# Shaping an antibody against the SANTA domain of Mis18-binding protein 1

A tyrosine, followed along its strand by a tryptophan and a histidine, marks this site on the SANTA domain of human Mis18-binding protein 1. The binder facing it is an antibody Fv.

Target: VQLQEWMIKSINNNTAICVEGKLIDVTNIYWHSNVIIERIEHNKLRTISGNVYILKGMIDQISMKEAGYPNYLIRKFMFGFPENWKE

Starting design: VH: QITLKESGPTLVKPTQTLTLTCTFSGFSLSRRRAFVSWIRQPPGKALEWLASIFTWNGKVYNPSLKSRLTVTKDTSKNQVVLTMTNMDPVDTATYYCARIQFFTLYYWGQGTLVTVSS VL: DIQMTQSPSSLSTSVGDRVTITCRASQDISLFLAWYQQKPGKAPKLLIYDATNLQSGVASRFSGSGSGTDFTFTISSLQPEDVATYFCQQTYSPPYTFGQGTKLEIK

Folding the sequences together gives this model.
């Protein structure tokens, strides 16, 4: 699954992270992942259900700010998941 | 303050096409992630999700009604339009539009009752 | 399609009582479940999103728990204004299906 215009979402009292964004296909719809459990690469992630997500481009900073995420978190994930993404 | 208002006919004859308009105030549909859903509820029954529109060509429909539904977004009028063809008395329901945020229906219109009868 | 089974279908209890409503998904929806309150003649109101998060402005007596397929909605101490029908909705993948509802009344 490939996403563009992506952002992160903290859930379960900030103990889990999901990604959401625009599917890179003909449907042009928005999608969100199950809980991320593994960082394969900065832009390549695996969910608890086994699906692999590829993030294209930078994080959607505008949507992250509108959702109330602090700037330090947005910068931390600007280009994908850092190696210390769990916190 | 964000408000949504459904408008359109309240009485429709069987076989006719229903057109409903959802008008936003206090929120621009041209913004990023300005996503909208249509939901209906027959009197005394459960809520039924009909469609969601993410972008002008990014739409998803309830598969049981897909052939009858069309949803469009007009950002210049700040409106979303639902069209439902071949109406039947079983389609009598209150129709709601709602704004999606994180895939959840945060803001709902007041709803409009549409009655389908001869 | 993900089916949402809600129980009980109706419930009658006393002011001050603890209320528990359950919702079961036919397949794993992670934490992507919302709870709505609907009073007669009104549009639904979002109470709980992502299974456990209380929406802004919602009284703290409302709570949600669960993950995967089994979810619970709780009112810790029922108040007269809580008379309503409550719906769950899976928000994980389309079609974004609702439960059948639970009608809550006071004895």
């Amino acid at each position: 699954v490939q996403l563009q215009e992506w952002m992160i979402k903290s859930i379960n009292n900030n103990t889990a992270i999901c990604v959401e964004g625009k599917l890179i296909d003909v449907t042009n719809i928005y999608w969100h992942s199950n809980v991320i459990i593994e960082r394969i690469e900065h832009n390549k992630l695996r969910t608890i259900s086994g699906n692999v997500y590829i993030l294209k481009g930078m994080i959607d900073q505008i949507s992250m700010k509108e959702a109330g995420y602090p700037n330090y978190l947005i910068r931390k994930f600007m280009f994908g998941f850092p190696e210390n993404w769990k916190e | 303050q964000i408000t949504l208002k459904e408008s359109g006919p309240t009485l429709v004859k069987p076989t006719q096409t229903l057109t409903l308009t959802c008008t936003f105030s206090g929120f621009s549909l041209s913004r990023r992630r300005a996503f909208v859903s249509w939901i209906r509820q027959p009197p005394g029954k459960a809520l039924e999700w009909l469609a969601s529109i993410f972008t002008w060509n990014g739409k998803v429909y309830n598969p049981s009604l897909k052939s009858r539904l069309t949803v469009t977004k007009d950002t210049s009028k700040n409106q979303v339009v639902l069209t439902m063809t071949n109406m039947d008395p079983v389609d009598t329901a209150t129709y709601y539009c709602a704004r999606i945020q994180f895939f959840t229906l945060y803001y709902w219109g007041q709803g409009t009752l549409v009655t389908v009868s001869s | 399609d993900i089916q949402m089974t809600q129980s009980p279908s109706s419930l009658s209890t006393s002011v001050g009582d603890r209320v528990t409503i359950t919702c079961r998904a036919s397949q794993d929806i992670s934490l992507f479940l919302a709870w709505y309150q609907q009073k007669p003649g009104k549009a639904p109101k979002l109470l709980i999103y992502d299974a456990t998060n209380l929406q802004s402005g919602v009284a703290s007596r409302f709570s949600g728990s669960g993950s995967g397929t089994d979810f619970t909605f709780t009112i810790s101490s029922l108040q007269p204004e809580d008379v309503a029908t409550y719906f769950c909705q899976q928000t994980y993948s389309p079609p974004y299906t609702f439960g059948q509802g639970t009608k809550l009344e006071i004895k």

All structures and effects on binding here come from computation, not measurement. Antibody residues are labelled VH or VL and numbered sequentially along each chain; unlabelled residues belong to the target. Each step alters the working design, the best variant so far.

## 1. VH F103->Y

VH F103, in CDR-H3, lies against target E20, Y30, W31 and H32. What happens when its ring gains a hydroxyl?

Computed binding falls sharply, and the swap is dropped. The variant cannot be placed reliably on the target, so there are no contacts to compare. The site may lack room for the hydroxyl.

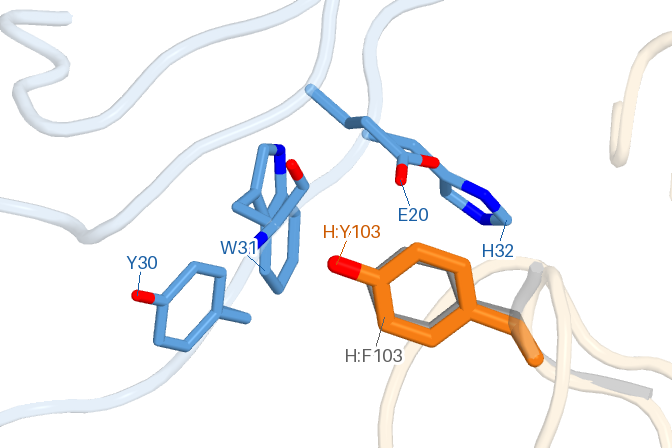
VH F103->Y beside target E20, Y30, W31 and H32, with the old side chain gray, the new one orange and target residues blue. In every panel, a dashed line is a polar contact in that particular model; the text follows the consensus of the predictions, so the two can differ.

## 2. VH F35->M

In CDR-H1, VH F35 rests on target Y30. How does a flexible methionine compare?

Computed binding goes down, so phenylalanine stays. Methionine still reaches Y30, but VH R33 loses its salt bridge to E20. A flat ring probably suits the tyrosine better than a mobile chain does.

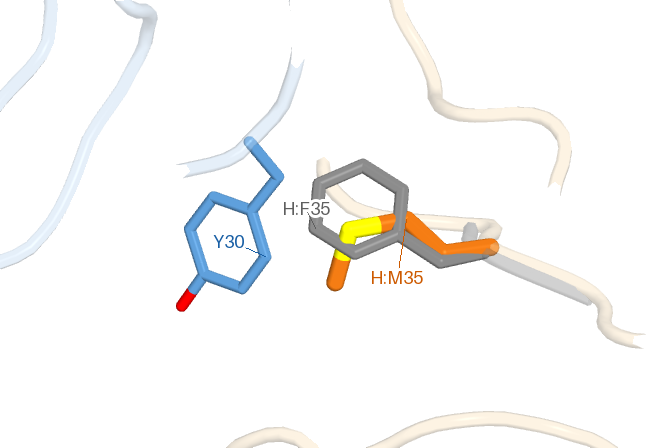
VH F35->M next to target Y30.

## 3. VH F35->H / VH V36->A

VH F35 meets target Y30, while its neighbor VH V36 has no stable target contact. What if they become histidine and alanine?

Computed binding goes up slightly, and both swaps enter the working design. Histidine keeps a ring against Y30, alanine stays off the target, and VH W56 gains contact with E5 and G21. The loops may settle more favorably, though neither swap can be credited alone.

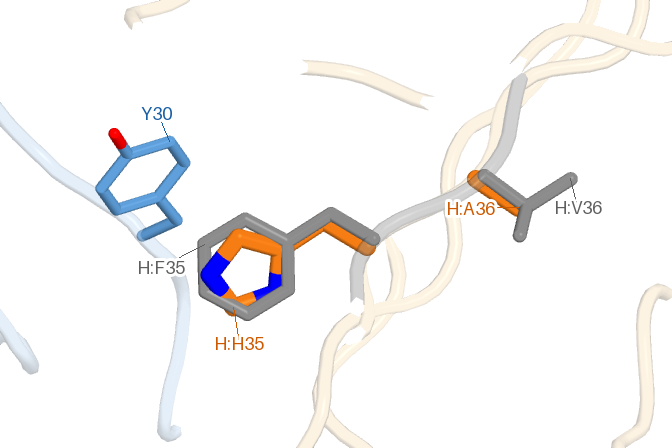
VH F35->H / VH V36->A with target Y30.

## 4. VH L105->F / VL L31->V

VH L105 in CDR-H3 makes no lasting contact, and VL L31 in CDR-L1 covers target I11 and N12. What comes of enlarging one and shortening the other?

The pair lowers computed binding and is set aside. Phenylalanine finds no partner, and valine holds I11 but loses N12. Its shorter reach is a plausible cause, although either swap could be responsible.

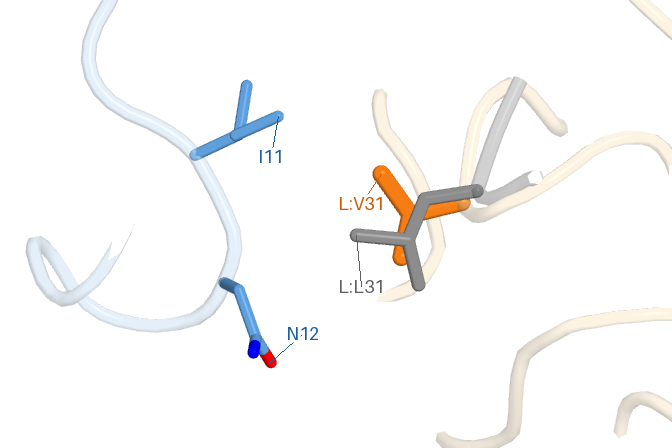
VL L31->V beside target I11 and N12.

## 5. VH R31->I

VH R31 in CDR-H1 forms a salt bridge with E66 on a target helix. How does an uncharged isoleucine fare?

Computed binding drops, and arginine is kept. Isoleucine does not engage the target, and VH R32 turns to E66, giving up its bridges to E5 and D60. This acidic patch seems to need more positive charge than remains.

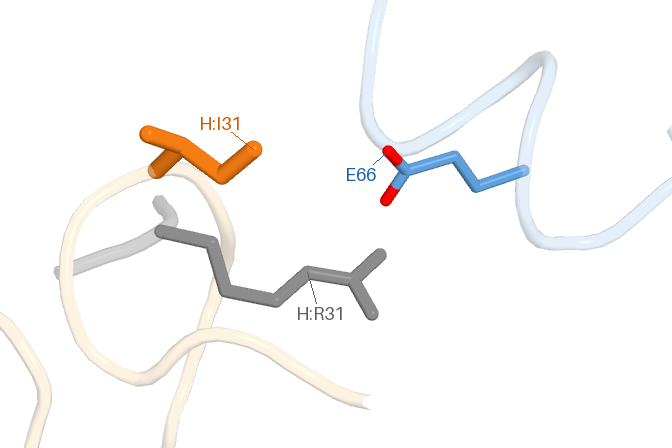
VH R31->I near target E66.

## 6. VH F54->Y / VH G58->S

In CDR-H2, VH F54 sits on target I29 and Y30, while VH G58 grazes T27, N28 and I29. What does a hydroxyl-bearing residue at each position do?

It brings computed binding down, and neither is retained. Serine hydrogen-bonds to the backbone of N28 and Y30, but tyrosine loses I29, and CDR-H1 loses salt bridges to E20 and E66. Those losses may outweigh the new bonds.

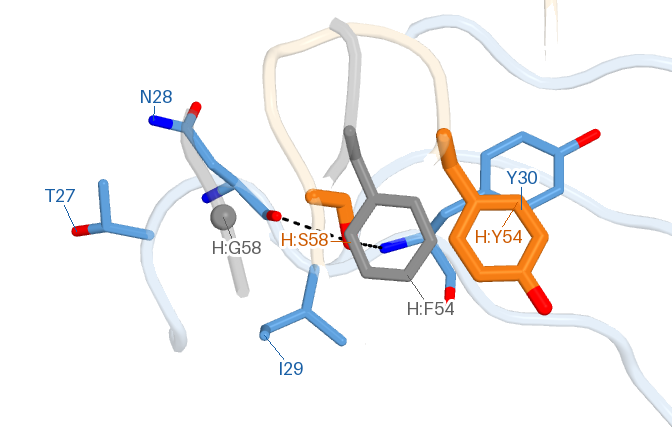
VH F54->Y / VH G58->S along target T27, N28, I29 and Y30.

## 7. VH W56->N

VH W56 in CDR-H2 hydrogen-bonds to target E5 and spreads over G21, K22 and N28 through Y30. What if a compact asparagine takes its place?

Computed binding probably goes down, and the working design stands. Asparagine touches just N28, bonding to its backbone, and VH R32 loses its bridge to E5. The contacts alone do not settle the cause.

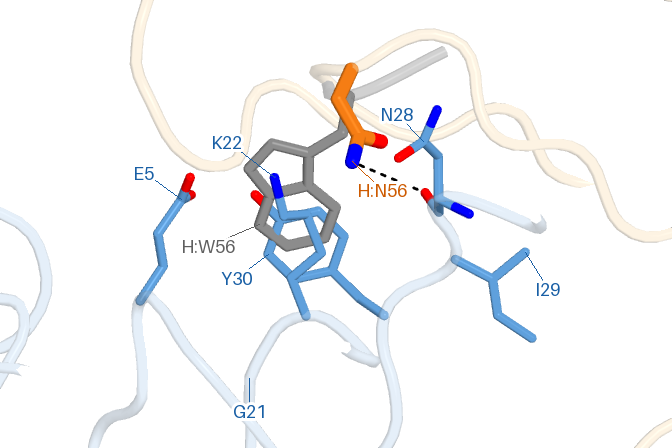
VH W56->N among target E5, G21, K22 and N28 through Y30.

## 8. VH F54->W

VH F54 presses against target I29 and Y30. How does a larger aromatic side chain do there?

Computed binding declines, so phenylalanine remains. Tryptophan touches the same residues, but VH R33 loses its links to E20 and S63. The extra bulk may nudge the neighboring loop out of position.

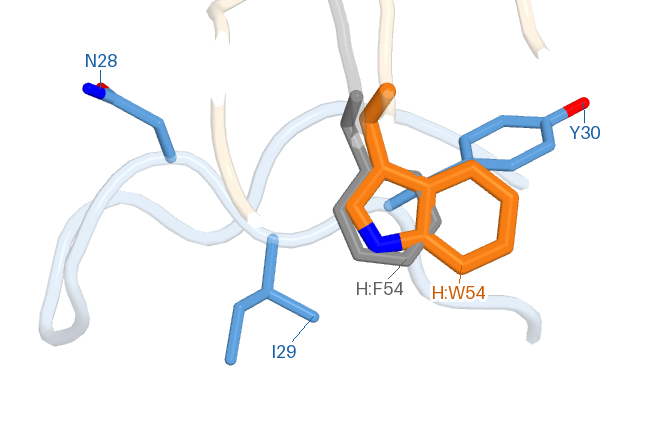
VH F54->W beside target N28, I29 and Y30.

## 9. VH W56->S

VH W56 still spans target E5, G21, K22 and N28 through Y30. What happens with serine?

Computed binding edges up, and serine joins the working design. It touches N28 and bonds to its backbone, while VH R33 regains Y30. Asparagine does much the same in step 7, so the contacts leave the difference unexplained.

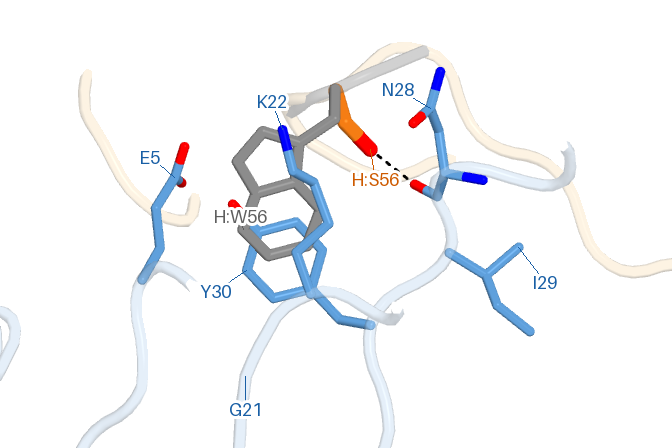
VH W56->S among target E5, G21, K22 and N28 through Y30.

## 10. VH F54->Y / VL L31->I / VL Y92->L

VH F54 contacts target I29 and Y30, VL L31 contacts I11 and N12, and VL Y92 in CDR-L3 brushes H32 and N34. What follows from tyrosine, isoleucine and leucine in their places?

Computed binding goes down, and all three are discarded. Tyrosine keeps I29 and Y30, and leucine's backbone bonds to H32, but isoleucine misses N12. That loss echoes step 4 and the tyrosine echoes step 6, making both suspects.

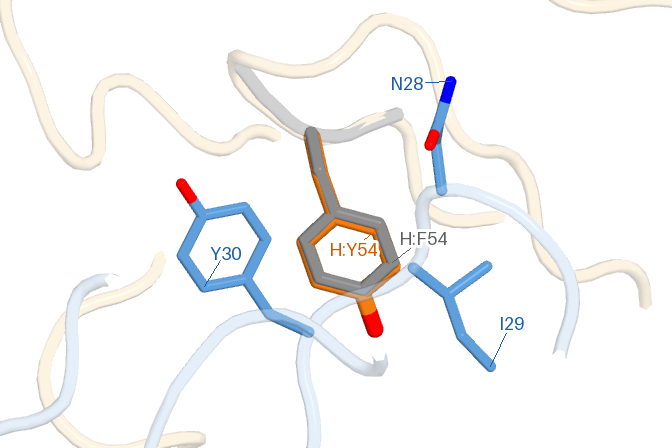
VH F54->Y beside target N28, I29 and Y30.

## 11. VH R33->N / VH F103->S / VL L31->W

VH R33 bridges to target E20 and D60, bonds to S63 and the E5 backbone, and touches M7 and Y30. VH F103 covers E20 and Y30 through H32, and VL L31 meets I11 and N12. What if the first two shrink and the third grows?

Computed binding plunges, and the set is rejected. Asparagine only skims S63 and E66, and serine has no firm contact, although tryptophan adds V35. Stripping two central side chains is the likely cause, but their shares cannot be separated.

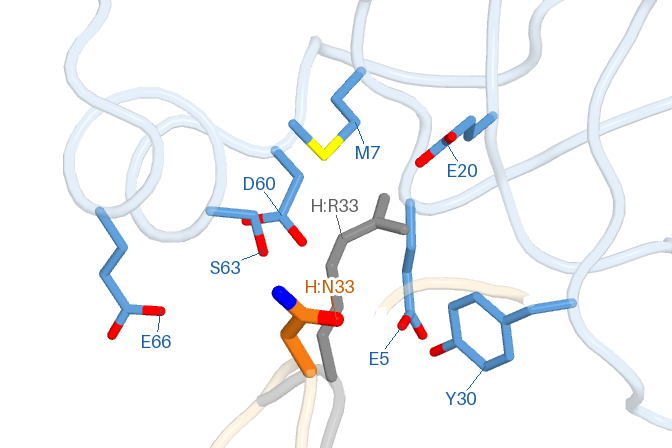
VH R33->N with target E5, M7, E20, Y30, D60, S63 and E66.

## 12. VL D50->A

VL D50 in CDR-L2 pairs with the charge of target K9 and touches I11. What does removing its carboxylate do?

Computed binding holds about level, and aspartate stays. Alanine keeps I11, while VL Y49 comes against K9. The salt bridge may be worth little, as is common when water competes for both charges.

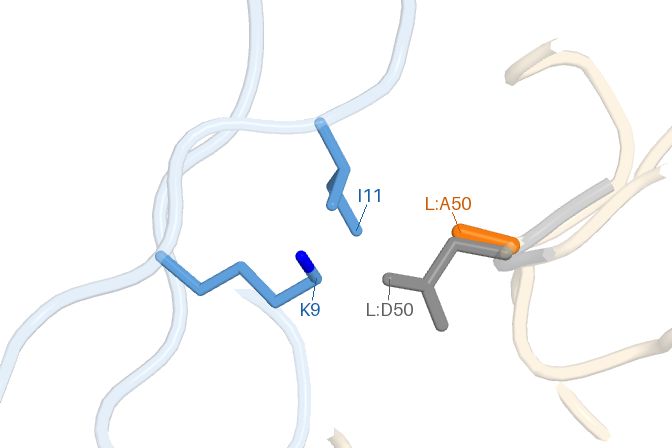
VL D50->A near target K9 and I11.

## 13. VL L31->V / VL P94->L

VL L31 lies on target I11 and N12, and VL P94 in CDR-L3 lies on target W31. How do valine and leucine compare?

With both, computed binding falls, so neither is kept. Valine again misses N12, leucine leaves W31, and VL F32 loses C18. Proline often stacks well on tryptophan, so either swap could be loosening the VL side.

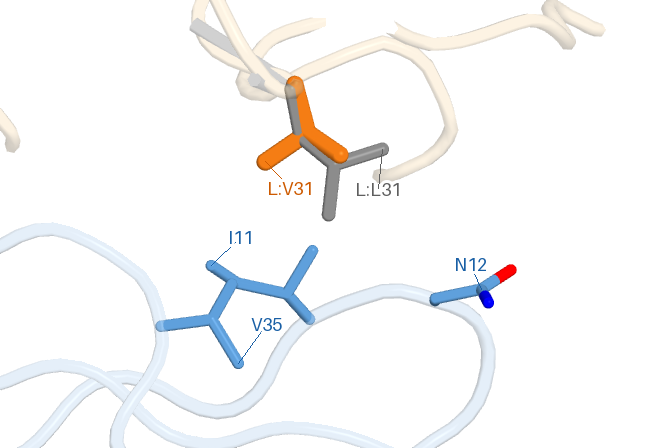
VL L31->V with target I11, N12 and V35.

## 14. VH V60->I / VL S30->M

VH V60 in CDR-H2 touches target I29, and VL S30 in CDR-L1 hydrogen-bonds to N34. What do larger, greasier residues bring?

They reduce computed binding and are left out. Isoleucine keeps I29, while methionine exchanges the N34 bond for contact with target I48. The missing hydrogen bond is a reasonable suspect, though it is not tested alone.

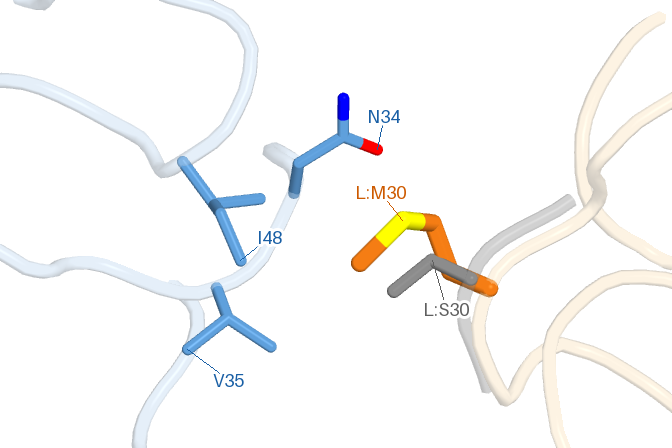
VL S30->M near target N34, V35 and I48.

## 15. VH F54->I

VH F54 lays its ring on target I29 and Y30. What about a side chain that is hydrophobic but branched?

Computed binding goes down steeply, and the swap is dropped. No dependable bound structure emerges. Taken with the milder decline for tryptophan, this suggests a preference for a flat ring of phenylalanine's size.

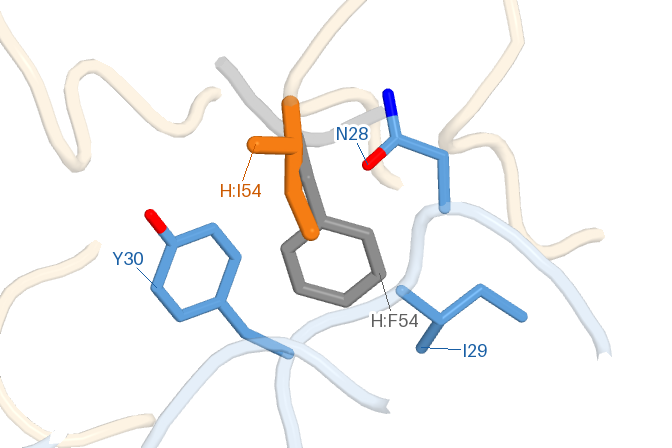
VH F54->I beside target N28, I29 and Y30.

## 16. VH T104->I

VH T104 in CDR-H3 has no consistent partner on the target. What does isoleucine do here?

Computed binding is essentially unchanged, and threonine remains. Isoleucine only brushes K9, so the position seems too peripheral for this exchange to matter.

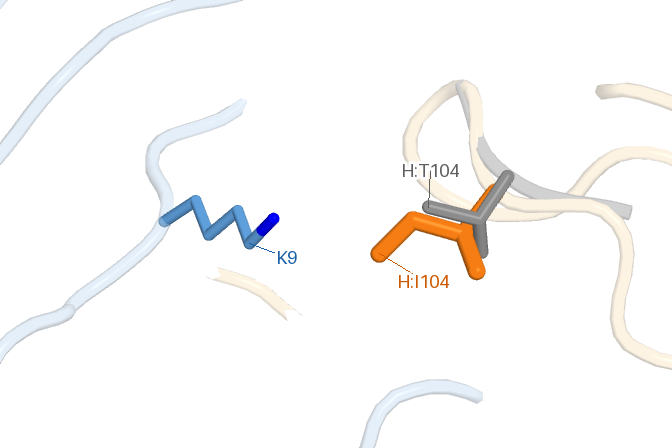
VH T104->I near target K9.

## 17. VH R32->S / VH F54->Y / VH S56->K

VH R32 bridges to target D60 and leans on I62, VH F54 covers I29 and Y30, and VH S56 bonds to the N28 backbone. How do serine, tyrosine and lysine fare together?

Computed binding drops a long way, leaving the working design as it is. Serine bonds to S63 but cannot replace the salt bridge, tyrosine keeps I29 and Y30, and lysine lands near the similarly positive K22. Lost attraction and added repulsion may both contribute, as may the tyrosine.

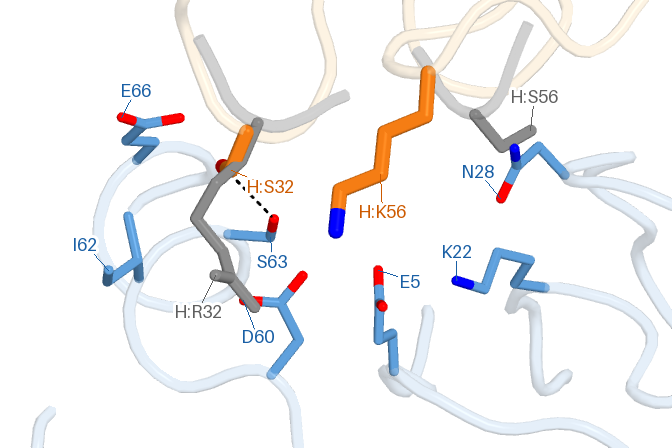
VH R32->S / VH S56->K with target E5, K22, N28, D60, I62, S63 and E66.

## 18. VH S56->W / VH Y106->F / VL Y96->L

VH S56 touches target N28, while VH Y106 in CDR-H3 and VL Y96 in CDR-L3 have no regular target contact. What if tryptophan returns and both tyrosines give way to nonpolar residues?

Computed binding goes up, and all three swaps are carried forward. Tryptophan again bonds to E5 and covers G21, K22, I29 and Y30, and the VH G58 backbone pairs with that of N28. The other two stay off the target. Since serine alone slightly outranks tryptophan in step 9, one or both probably help indirectly, perhaps by adjusting how the loops sit.

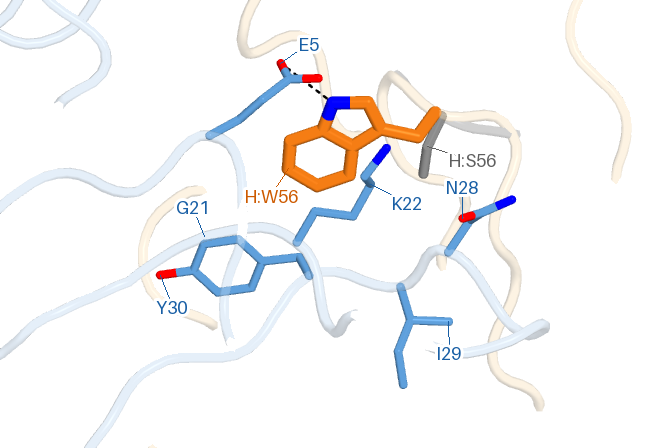
VH S56->W among target E5, G21, K22 and N28 through Y30.

## 19. VH W56->G / VH F102->L

VH W56 covers target E5, G21, K22, I29 and Y30, while VH F102 in CDR-H3 sits among K9, C18, E20 and H32. What results from glycine and leucine?

Computed binding falls heavily, and the pair is rejected. Glycine offers only a backbone bond to N28. Leucine leaves K9 and C18 for Y30 and W31, and VH F103 loses Y30. A small residue is tolerated at VH 56 in step 9, so the rearranged CDR-H3 is the likelier cause, though glycine may add to it.

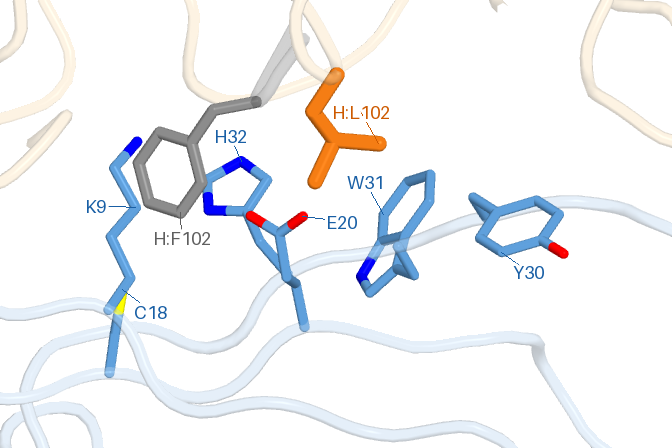
VH F102->L with target K9, C18, E20, Y30, W31 and H32.

## What the target wants

The best design is the one from step 18: VH: QITLKESGPTLVKPTQTLTLTCTFSGFSLSRRRAHASWIRQPPGKALEWLASIFTWNGKVYNPSLKSRLTVTKDTSKNQVVLTMTNMDPVDTATYYCARIQFFTLFYWGQGTLVTVSS VL: DIQMTQSPSSLSTSVGDRVTITCRASQDISLFLAWYQQKPGKAPKLLIYDATNLQSGVASRFSGSGSGTDFTFTISSLQPEDVATYFCQQTYSPPLTFGQGTKLEIK

It differs from the start by VH F35->H / VH V36->A / VH Y106->F / VL Y96->L, and its computed binding is far higher, with a confidently predicted interface.

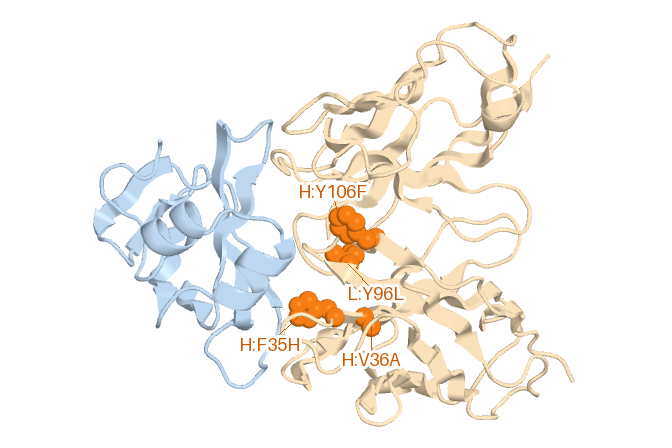
The whole final complex, with the target pale blue, the binder pale orange and side chains that differ from the start as orange spheres.

The predictions favor closely fitted rings around target Y30 and its neighbors: phenylalanine at VH 54 and VH 103, probably also at VH 102, and histidine or phenylalanine at VH 35. Beside these, they favor arginines at VH 31, 32 and 33, facing the acidic E5, D60 and E66.

On the VL side, the evidence comes from combined swaps and leans toward VL S30 for its bond to N34, VL L31 for reaching I11 and N12, and VL P94 against W31. There is more freedom at VH 56, where tryptophan or serine serves, and at VL 50 and VH 104. Positions with no direct contact are worth varying too.

For predicted binding, avoid a hydroxyl on the VH 103 ring, a branched or bulkier residue at VH 54, loss of positive charge in CDR-H1 and, more tentatively, a new positive charge beside target K22.